# A nanobody against a colicin/pyocin immunity protein

The target was a colicin immunity protein/pyocin immunity protein from Gammaproteobacteria.

Target sequence: MNIQDEFKFLVSELLAVPDEVRETEILERLDYLSPDPEYTDYIYHSDEFVNEDGNFDLERYTIKVFSYKPTEFGGR

Starting nanobody, numbered sequentially along the chain: QVQLVESGGSLVQPGGSLRLSCAASGRTSGIDVMGWFRQAPGKEREFVAAIYRNRKLKNYADSAKGRFTLSRDNTKNTVYLQMNSLKPDDTAVYYCAAKFIYRSGGKRTSEMYWGQGTQVTVSS

Backbone model:
Amino acid sequence: MNIQDEFKFLVSELLAVPDEVRETEILERLDYLSPDPEYTDYIYHSDEFVNEDGNFDLERYTIKVFSYKPTEFGGR
Amino acid sequence: QVQLVESGGSLVQPGGSLRLSCAASGRTSGIDVMGWFRQAPGKEREFVAAIYRNRKLKNYADSAKGRFTLSRDNTKNTVYLQMNSLKPDDTAVYYCAAKFIYRSGGKRTSEMYWGQGTQVTVSS
Repeated sequence: MNIQDEFKFLVSELLAVPDEVRETEILERLDYLSPDPEYTDYIYHSDEFVNEDGNFDLERYTIKVFSYKPTEFGGR
Repeated sequence: QVQLVESGGSLVQPGGSLRLSCAASGRTSGIDVMGWFRQAPGKEREFVAAIYRNRKLKNYADSAKGRFTLSRDNTKNTVYLQMNSLKPDDTAVYYCAAKFIYRSGGKRTSEMYWGQGTQVTVSS
């Protein structure tokens, strides 16, 4: 299974309001799959990826997460 | 410490419409998500629709898309489910749910509260 496909599937399931046990399982797996450590902020605390009709733009969100580049600290 | 009161469940003919209401009371300021689930006899409870508090985000199960519309009156902490083009397969007890999402000890956690349910029956 493609990593990004699994990520999208699990995010879709997360949006379907899982119970506490299932939510924990989903988030633990997503933590492993996601290159962006702040990926949940775009789901829970931001409308950046929410379309005007209220639907979550899963494709654009996934592209953003998997394009993540760690912040480079200044020179040594 | 939140109470959810559902109303609007009824008997309706195929093709008909119903509007379900769910009013939240108590400590409602912490609610992050409100939504609807349903359970038919002999089946597992399934997600129908949800709306995220103070945000535009809505999500619908595939079986509800195009037929059901979720809306919220934030001033009254009430959500509505408008159900159109009802089918016999929509027959179920419909439950309102509220989810609180918060961090505890650096981990994300949640709690869900449920209403008593309201019966929707689609039959000729």

All structures and binding outcomes here were predicted by computation, and none came from an assay.

## CDR3 beside the target's L27 and V17

The first variant was R108→L + E111→N, both in the binder's CDR3. R108 packed against the target's L27 and Y44 and hydrogen-bonded to its T40, while E111 grazed target E20. Put simply, the pair left predicted binding about where it was, and the starting design stayed the baseline. L108 packed against all three of arginine's partners, and N111 hydrogen-bonded to E20. A nonpolar side chain seemed an acceptable fit for this partly hydrophobic patch.

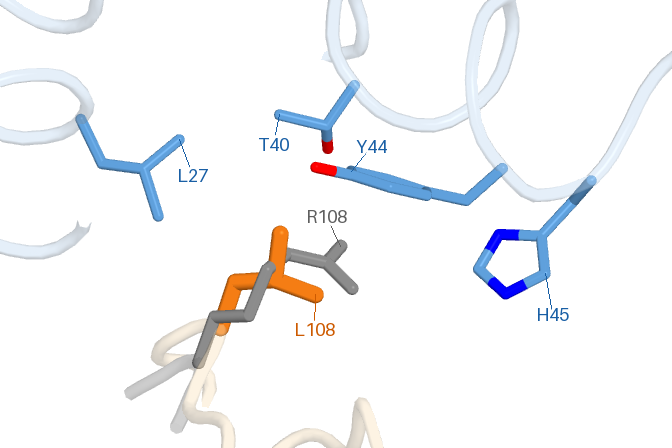
R108→L near target L27, T40, Y44 and H45, with the old side chain gray, the new one orange and target residues blue. The close-ups each come from a single predicted structure, whose polar contacts are dashed; some don't hold up in repeat predictions, and the text doesn't count them.

Next came R108→W + M112→W, the second change replacing a methionine that rested on target V17. This mutant was expected to bind less avidly than the baseline. The binder shifted: W108 reached target T24, E28 and D31 but left Y44, and W112 moved to E20. Despite new contacts elsewhere, binder F37 and K99 lost V17, and F47 lost A16. The bulky rings probably pushed the binder off this hydrophobic anchor.

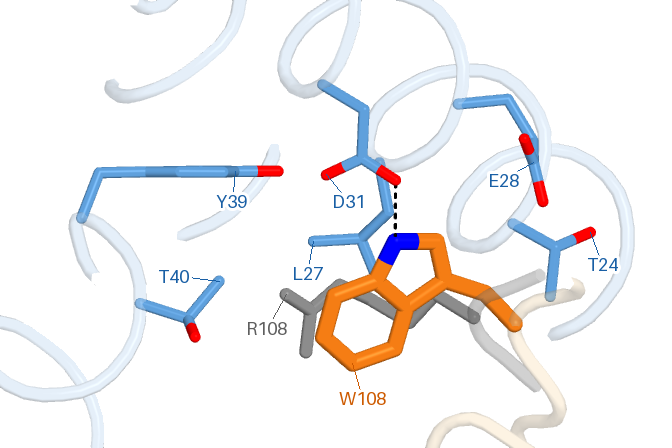
R108→W near target T24, L27, E28, D31 and T40, with the old binder laid onto the new pose.

R55→I + R108→S replaced both R108 and a CDR2 arginine that hydrogen-bonded to the backbone of target I43, Y44 and S46 and formed a salt bridge with D47. The thing to know is that the pair weakened the predicted interaction. No reliable pose emerged, but isoleucine cannot make those polar bonds, and serine offers L27 little packing surface.

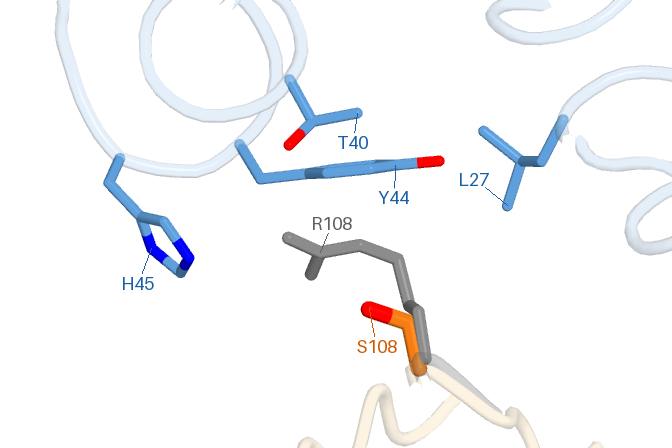
R108→S near target L27, T40, Y44 and H45, with the variant laid onto the earlier pose.

R108→L + M112→Y again altered the residues against target L27 and V17. Predicted affinity went down, and the binder could not be placed with confidence. Since leucine had been tolerated in the first variant, tyrosine was the likelier cause, perhaps being too bulky beside V17.

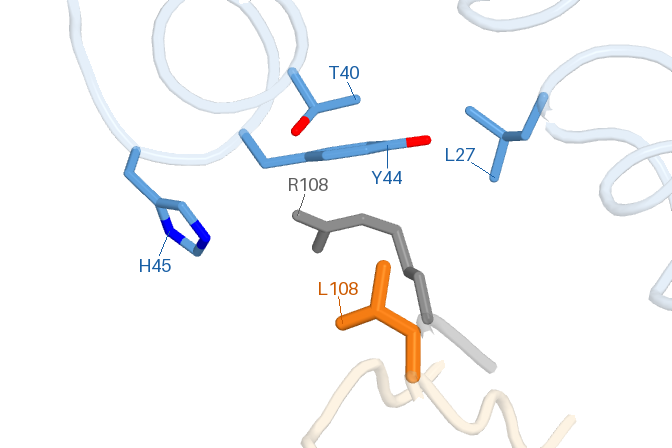
R108→L near target L27, T40, Y44 and H45, with the variant laid onto the earlier pose.

## CDR2 and CDR3 around the target's L14–E23 stretch and G54

A50→P + Y52→R changed two CDR2 residues with only glancing contacts, A50 to target V17 and Y52 to L14 and L15. In the model, this made the binder stick far less tightly. The pose was uncertain. Proline may have distorted the binder's strand, and arginine may have put a charge against nonpolar surface.

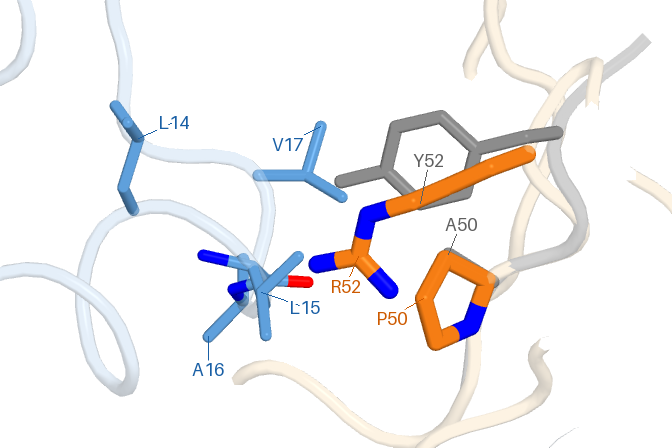
A50→P + Y52→R near target L14 through V17, with the variant laid onto the earlier pose.

In K58→Y + R103→K, the CDR2 lysine had a backbone-to-backbone hydrogen bond with target G54, and the CDR3 arginine brushed T40 and D41. The mutant was predicted to bind less well than the baseline. Y58 kept the bond, which needs no particular side chain, while K103 made no lasting contact. These small differences did not clearly explain the decline.

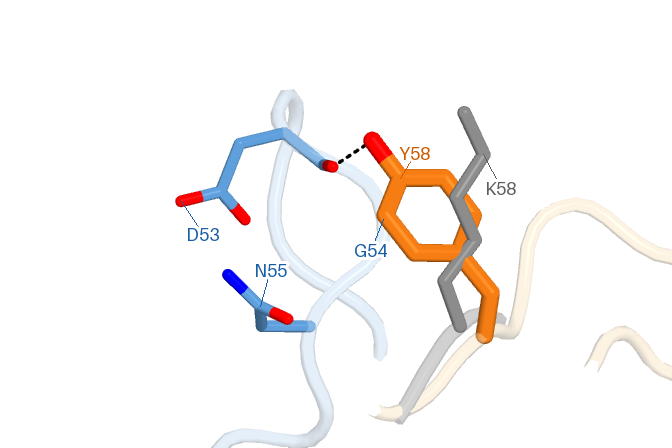
K58→Y beside target D53, G54 and N55.

Y52→R + S110→K replaced the tyrosine near target L14 and L15 and a CDR3 serine that hydrogen-bonded to E23. The main result was a much weaker predicted interaction, with no trustworthy pose. Lysine might seem a natural partner for glutamate, but it could have been too long here. Y52→R had now appeared in two large losses, so it was equally suspect.

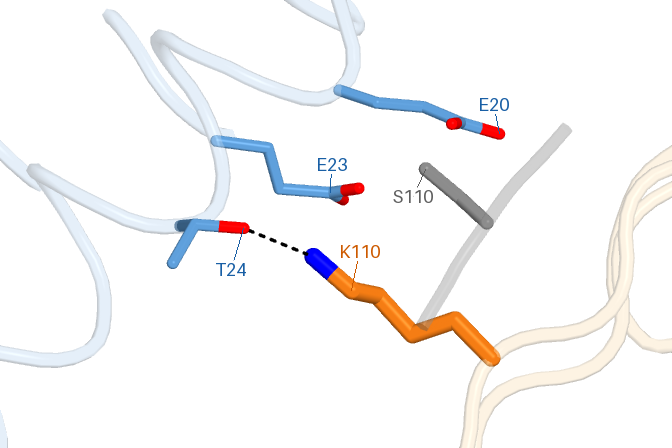
S110→K near target E20, E23 and T24.

## CDR2 along the target's I43–N51 stretch

R55→V + R108→L removed the arginine bonded to the target's I43–D47 segment and the one against L27, T40 and Y44. Computed affinity fell, and the pose was unresolved. Like isoleucine, valine would have offered this polar loop only a hydrocarbon surface.

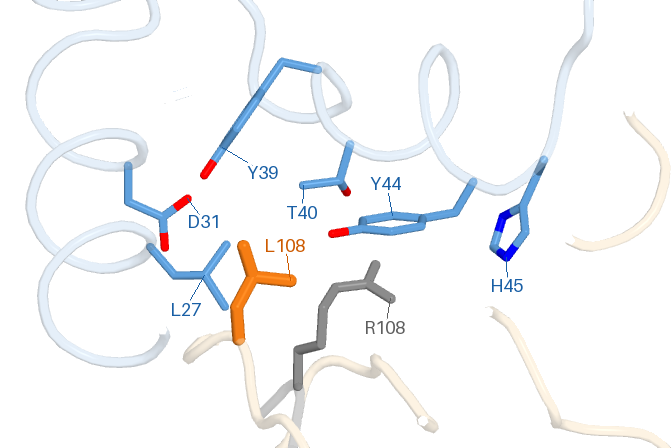
R108→L near target L27, D31, T40 and Y44.

R55→T + R108→L replaced the same two arginines, with the same contacts at stake. In short, the pair made the modelled binder stick more tightly, and it became the baseline. T55 packed against target Y44, H45 and S46, and L108 against L27 and T40. This variant differed from the previous one only by threonine in place of valine, which isolated the advantage to position 55. The two have similar shapes, so the hydroxyl probably suited the polar surroundings, although no hydrogen bond from it was seen.

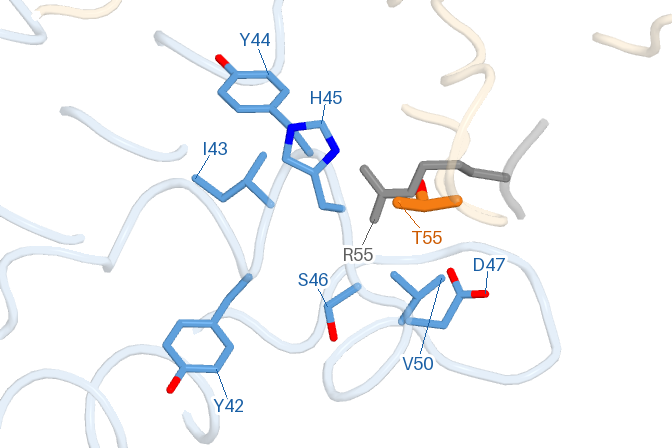
R55→T beside target I43, Y44, H45, S46 and D47.

A50→P + L108→K changed the alanine near target V17 and the leucine now on L27 and T40. This mutant was expected to bind far less avidly than the new baseline, and it had no dependable pose. Position 108 had already accommodated a positive charge, so the recurring proline looked the more likely problem.

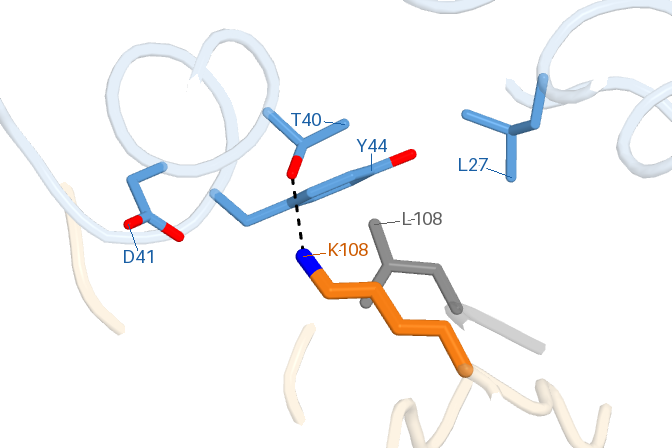
L108→K near target L27, T40, D41 and Y44.

K56→R + T109→R followed. In the baseline, K56 in CDR2 packed against target D47 and hydrogen-bonded to it through its own backbone, while T109 in CDR3 skimmed E23. The pair strengthened the predicted interaction, and both changes were carried forward. R56 kept lysine's contacts and added a salt bridge with D47, packing on V50, and hydrogen bonds to the V50 and N51 backbone, although binder L57 lost V50. Arginine's broad guanidinium group can serve several acceptors at once, which plausibly explained the gain. R109 still only skimmed E23, but its charge may have helped.

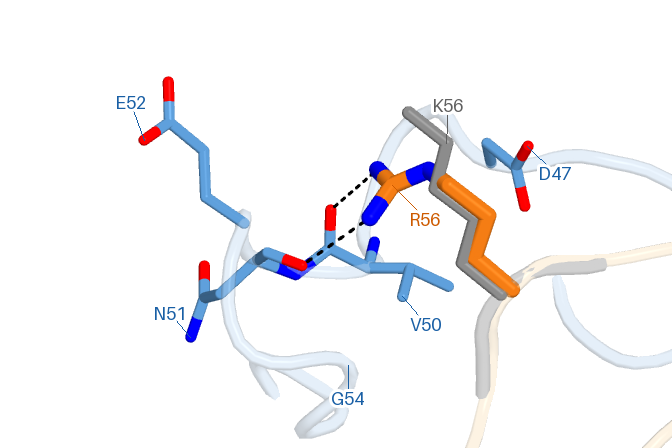
K56→R beside target D47, V50 and N51.

A50→M + R56→H replaced the small residue near target V17 and the arginine spanning D47, V50 and N51. Predicted affinity dropped sharply, leaving no credible pose. Histidine is shorter and mostly neutral, so it was unlikely to maintain arginine's network, and methionine may have crowded V17.

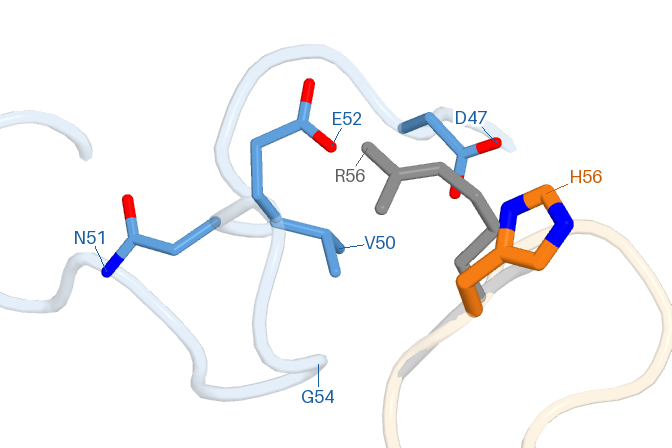
R56→H near target D47, V50 and N51.

T55→K + S110→D altered the threonine on target Y44–S46 and the serine bonded to E23. Put simply, the binder was predicted to stick far less tightly. Its placement was uncertain, but aspartate would probably have been repelled by E23, and lysine may have lost threonine's compact fit.

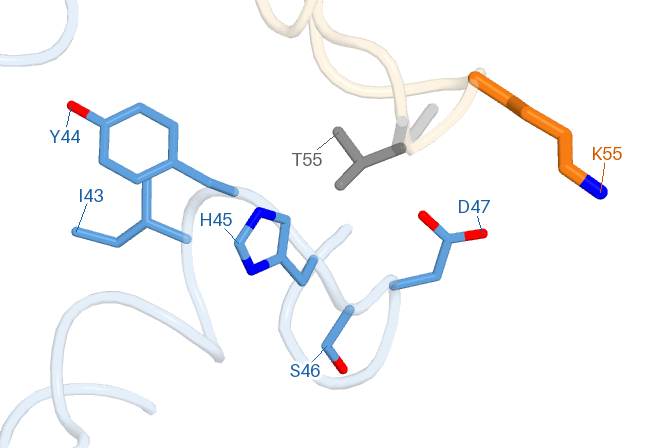
T55→K near target I43 through D47.

## The target's acidic P18–E23 patch and the interface edges

K58→A + R109→D changed the lysine whose backbone met target G54 and the arginine near E23. The mutant was expected to bind much less avidly than the baseline. A58 preserved the backbone bond, and D109 made no persistent contact. So little changed locally that charge was the likelier explanation: two positive charges had gone and a negative one had appeared, facing an acidic target.

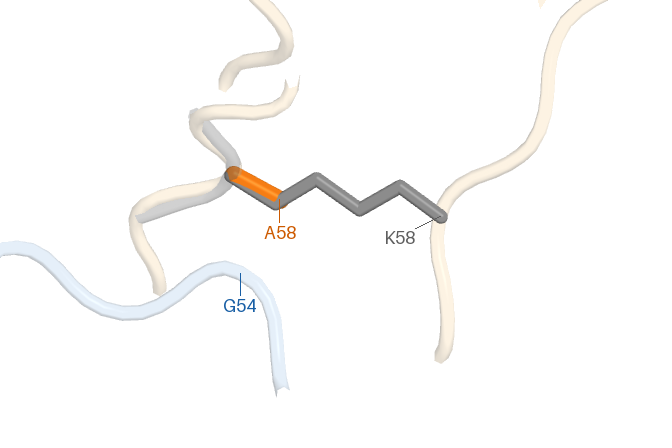
K58→A beside target G54.

N54→W + S110→R replaced a CDR2 asparagine that lightly touched target Y44 and H45, along with the serine bonded to E23. What mattered was that the predicted interaction became far weaker, with no convincing pose. Both new side chains may have been too large. Lysine, aspartate and arginine at 110 had now all accompanied large losses, suggesting a need for a small neutral residue, though none was tested alone.

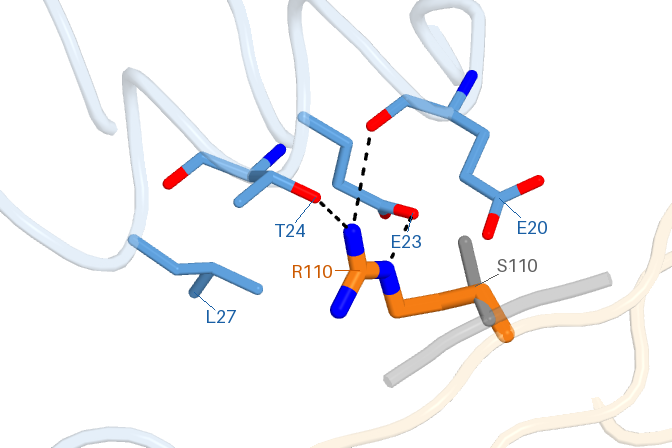
S110→R near target E20, E23, T24 and L27.

K99→N + M112→K changed two CDR3 residues that packed on target V17. K99 also formed a salt bridge with E23 and bonded to the P18 backbone, while M112's backbone bonded to E20. Modelled affinity declined. N99 kept only a hydrogen bond to E23, and K112 turned to P18 and D19. Binder V33 gained target Y44, R103 and L108 gained D31, and L108 lost T40. These additions apparently could not repay the lost salt bridge and packing on V17.

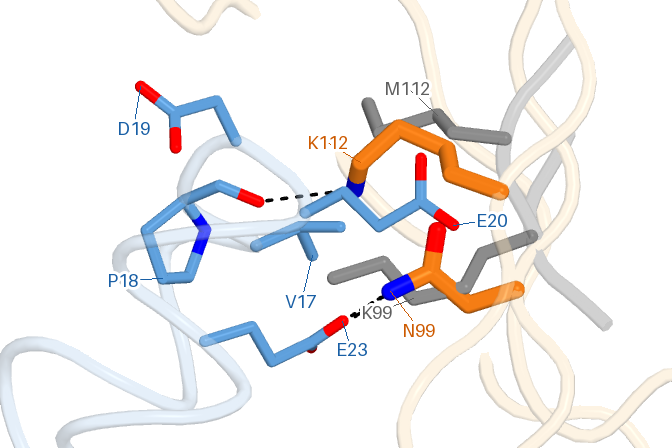
K99→N + M112→K beside target V17, P18, D19, E20 and E23.

A50→I + N54→V put branched hydrocarbons where the binder had just touched target V17 and Y44–H45. In the model, the binder stuck far less tightly and had no settled pose. Every replacement of A50 had now come with a large loss, hinting at little spare room, though valine may also have suited position 54 poorly.

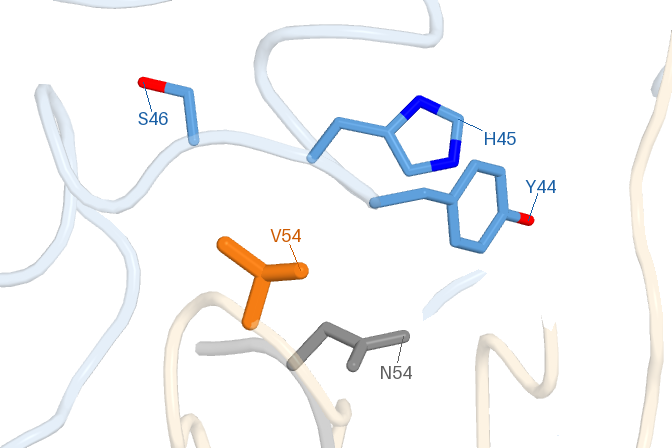
N54→V near target Y44, H45 and S46.

G30→E + M112→Y paired a CDR1 glycine that had no regular target contact with the methionine on V17 and E20. This mutant was predicted to bind far less well than the baseline. Yet Y112 packed along target V17–E20 and hydrogen-bonded to P18, E20 and E23, while binder E30 stayed out of contact. Binder K99 traded its bond to P18 for one to Y44. The contacts did not explain so large a loss, but tyrosine may have disturbed K99, or glutamate may have brought unfavorable charge or loop strain.

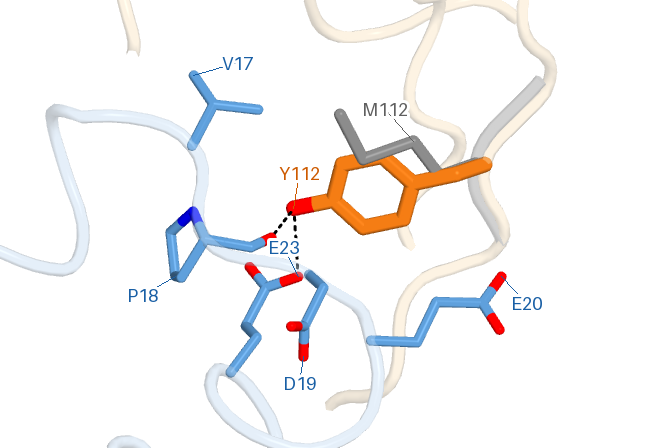
M112→Y beside target V17, P18, D19, E20 and E23.

R53→M + E111→S changed a CDR2 arginine with no lasting target contact and the glutamate that grazed target E20. The pair greatly strengthened the predicted interaction and became the baseline. M53 still made no steady contact and S111 still only grazed E20, so new contacts did not account for the gain. Removing a negative charge beside E20 may have relieved repulsion, though the earlier variant carrying E111→N had shown no gain, and M53 may have helped the loop's conformation.

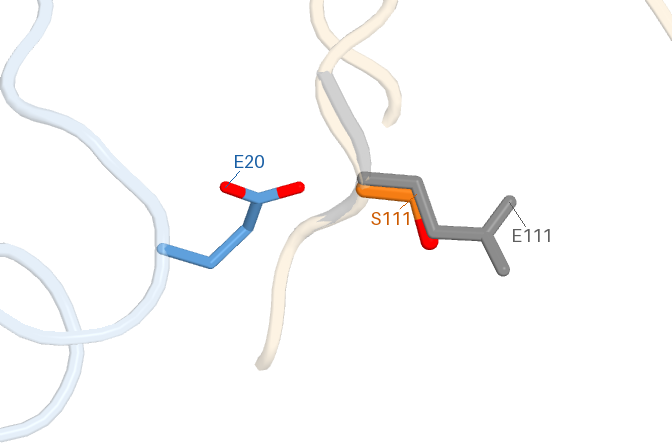
E111→S beside target E20.

## What this target wants from a binder

That variant was the best overall. It carried R53→M + R55→T + K56→R + R108→L + T109→R + E111→S and was predicted to bind far better than the start, with a confidently modelled interface.

Final nanobody: QVQLVESGGSLVQPGGSLRLSCAASGRTSGIDVMGWFRQAPGKEREFVAAIYMNTRLKNYADSAKGRFTLSRDNTKNTVYLQMNSLKPDDTAVYYCAAKFIYRSGGKLRSSMYWGQGTQVTVSS

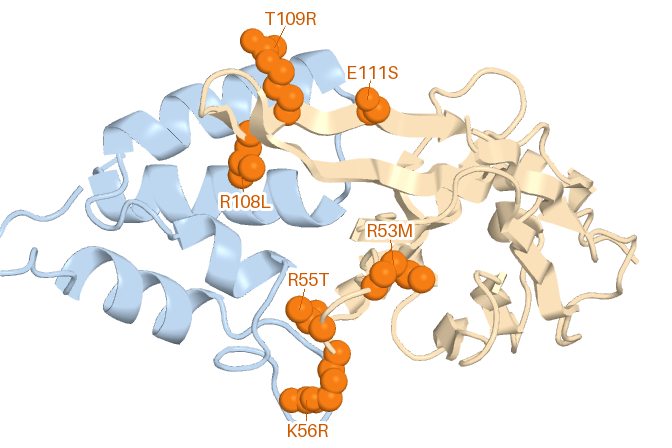
The final complex, with the target pale blue, the binder pale orange and the changed side chains as orange spheres.

The predictions favored nonpolar cover for target A16 and V17, with binder F47 on both and F37, M112 and the hydrocarbon stem of K99 on V17. Target E23 was served by the positive charge of K99 and the small hydroxyl side chain of S110. Binder Y52 and N59 hydrogen-bonded to the target's L15 backbone, Y52 and I101 packed on Y44, and a medium-sized leucine at 108 covered L27 and T40.

Along the target's Y44–F56 stretch, the predictions favored compact, polar threonine at binder position 55, arginine at 56 to reach D47, leucine at 57 against F56, and a backbone bond from 58 to G54. At the edges, they favored methionine at 53 together with serine at 111.

They disfavored variants with a larger residue at binder position 50, arginine at 52, hydrophobic residues at 54 or 55, charge at 110, aromatics or lysine at 112, or added acidic residues. Because changes always came in pairs, most of these preferences remained inferences. Even light contacts could be sensitive to change, and extra contacts alone did not ensure better predicted binding.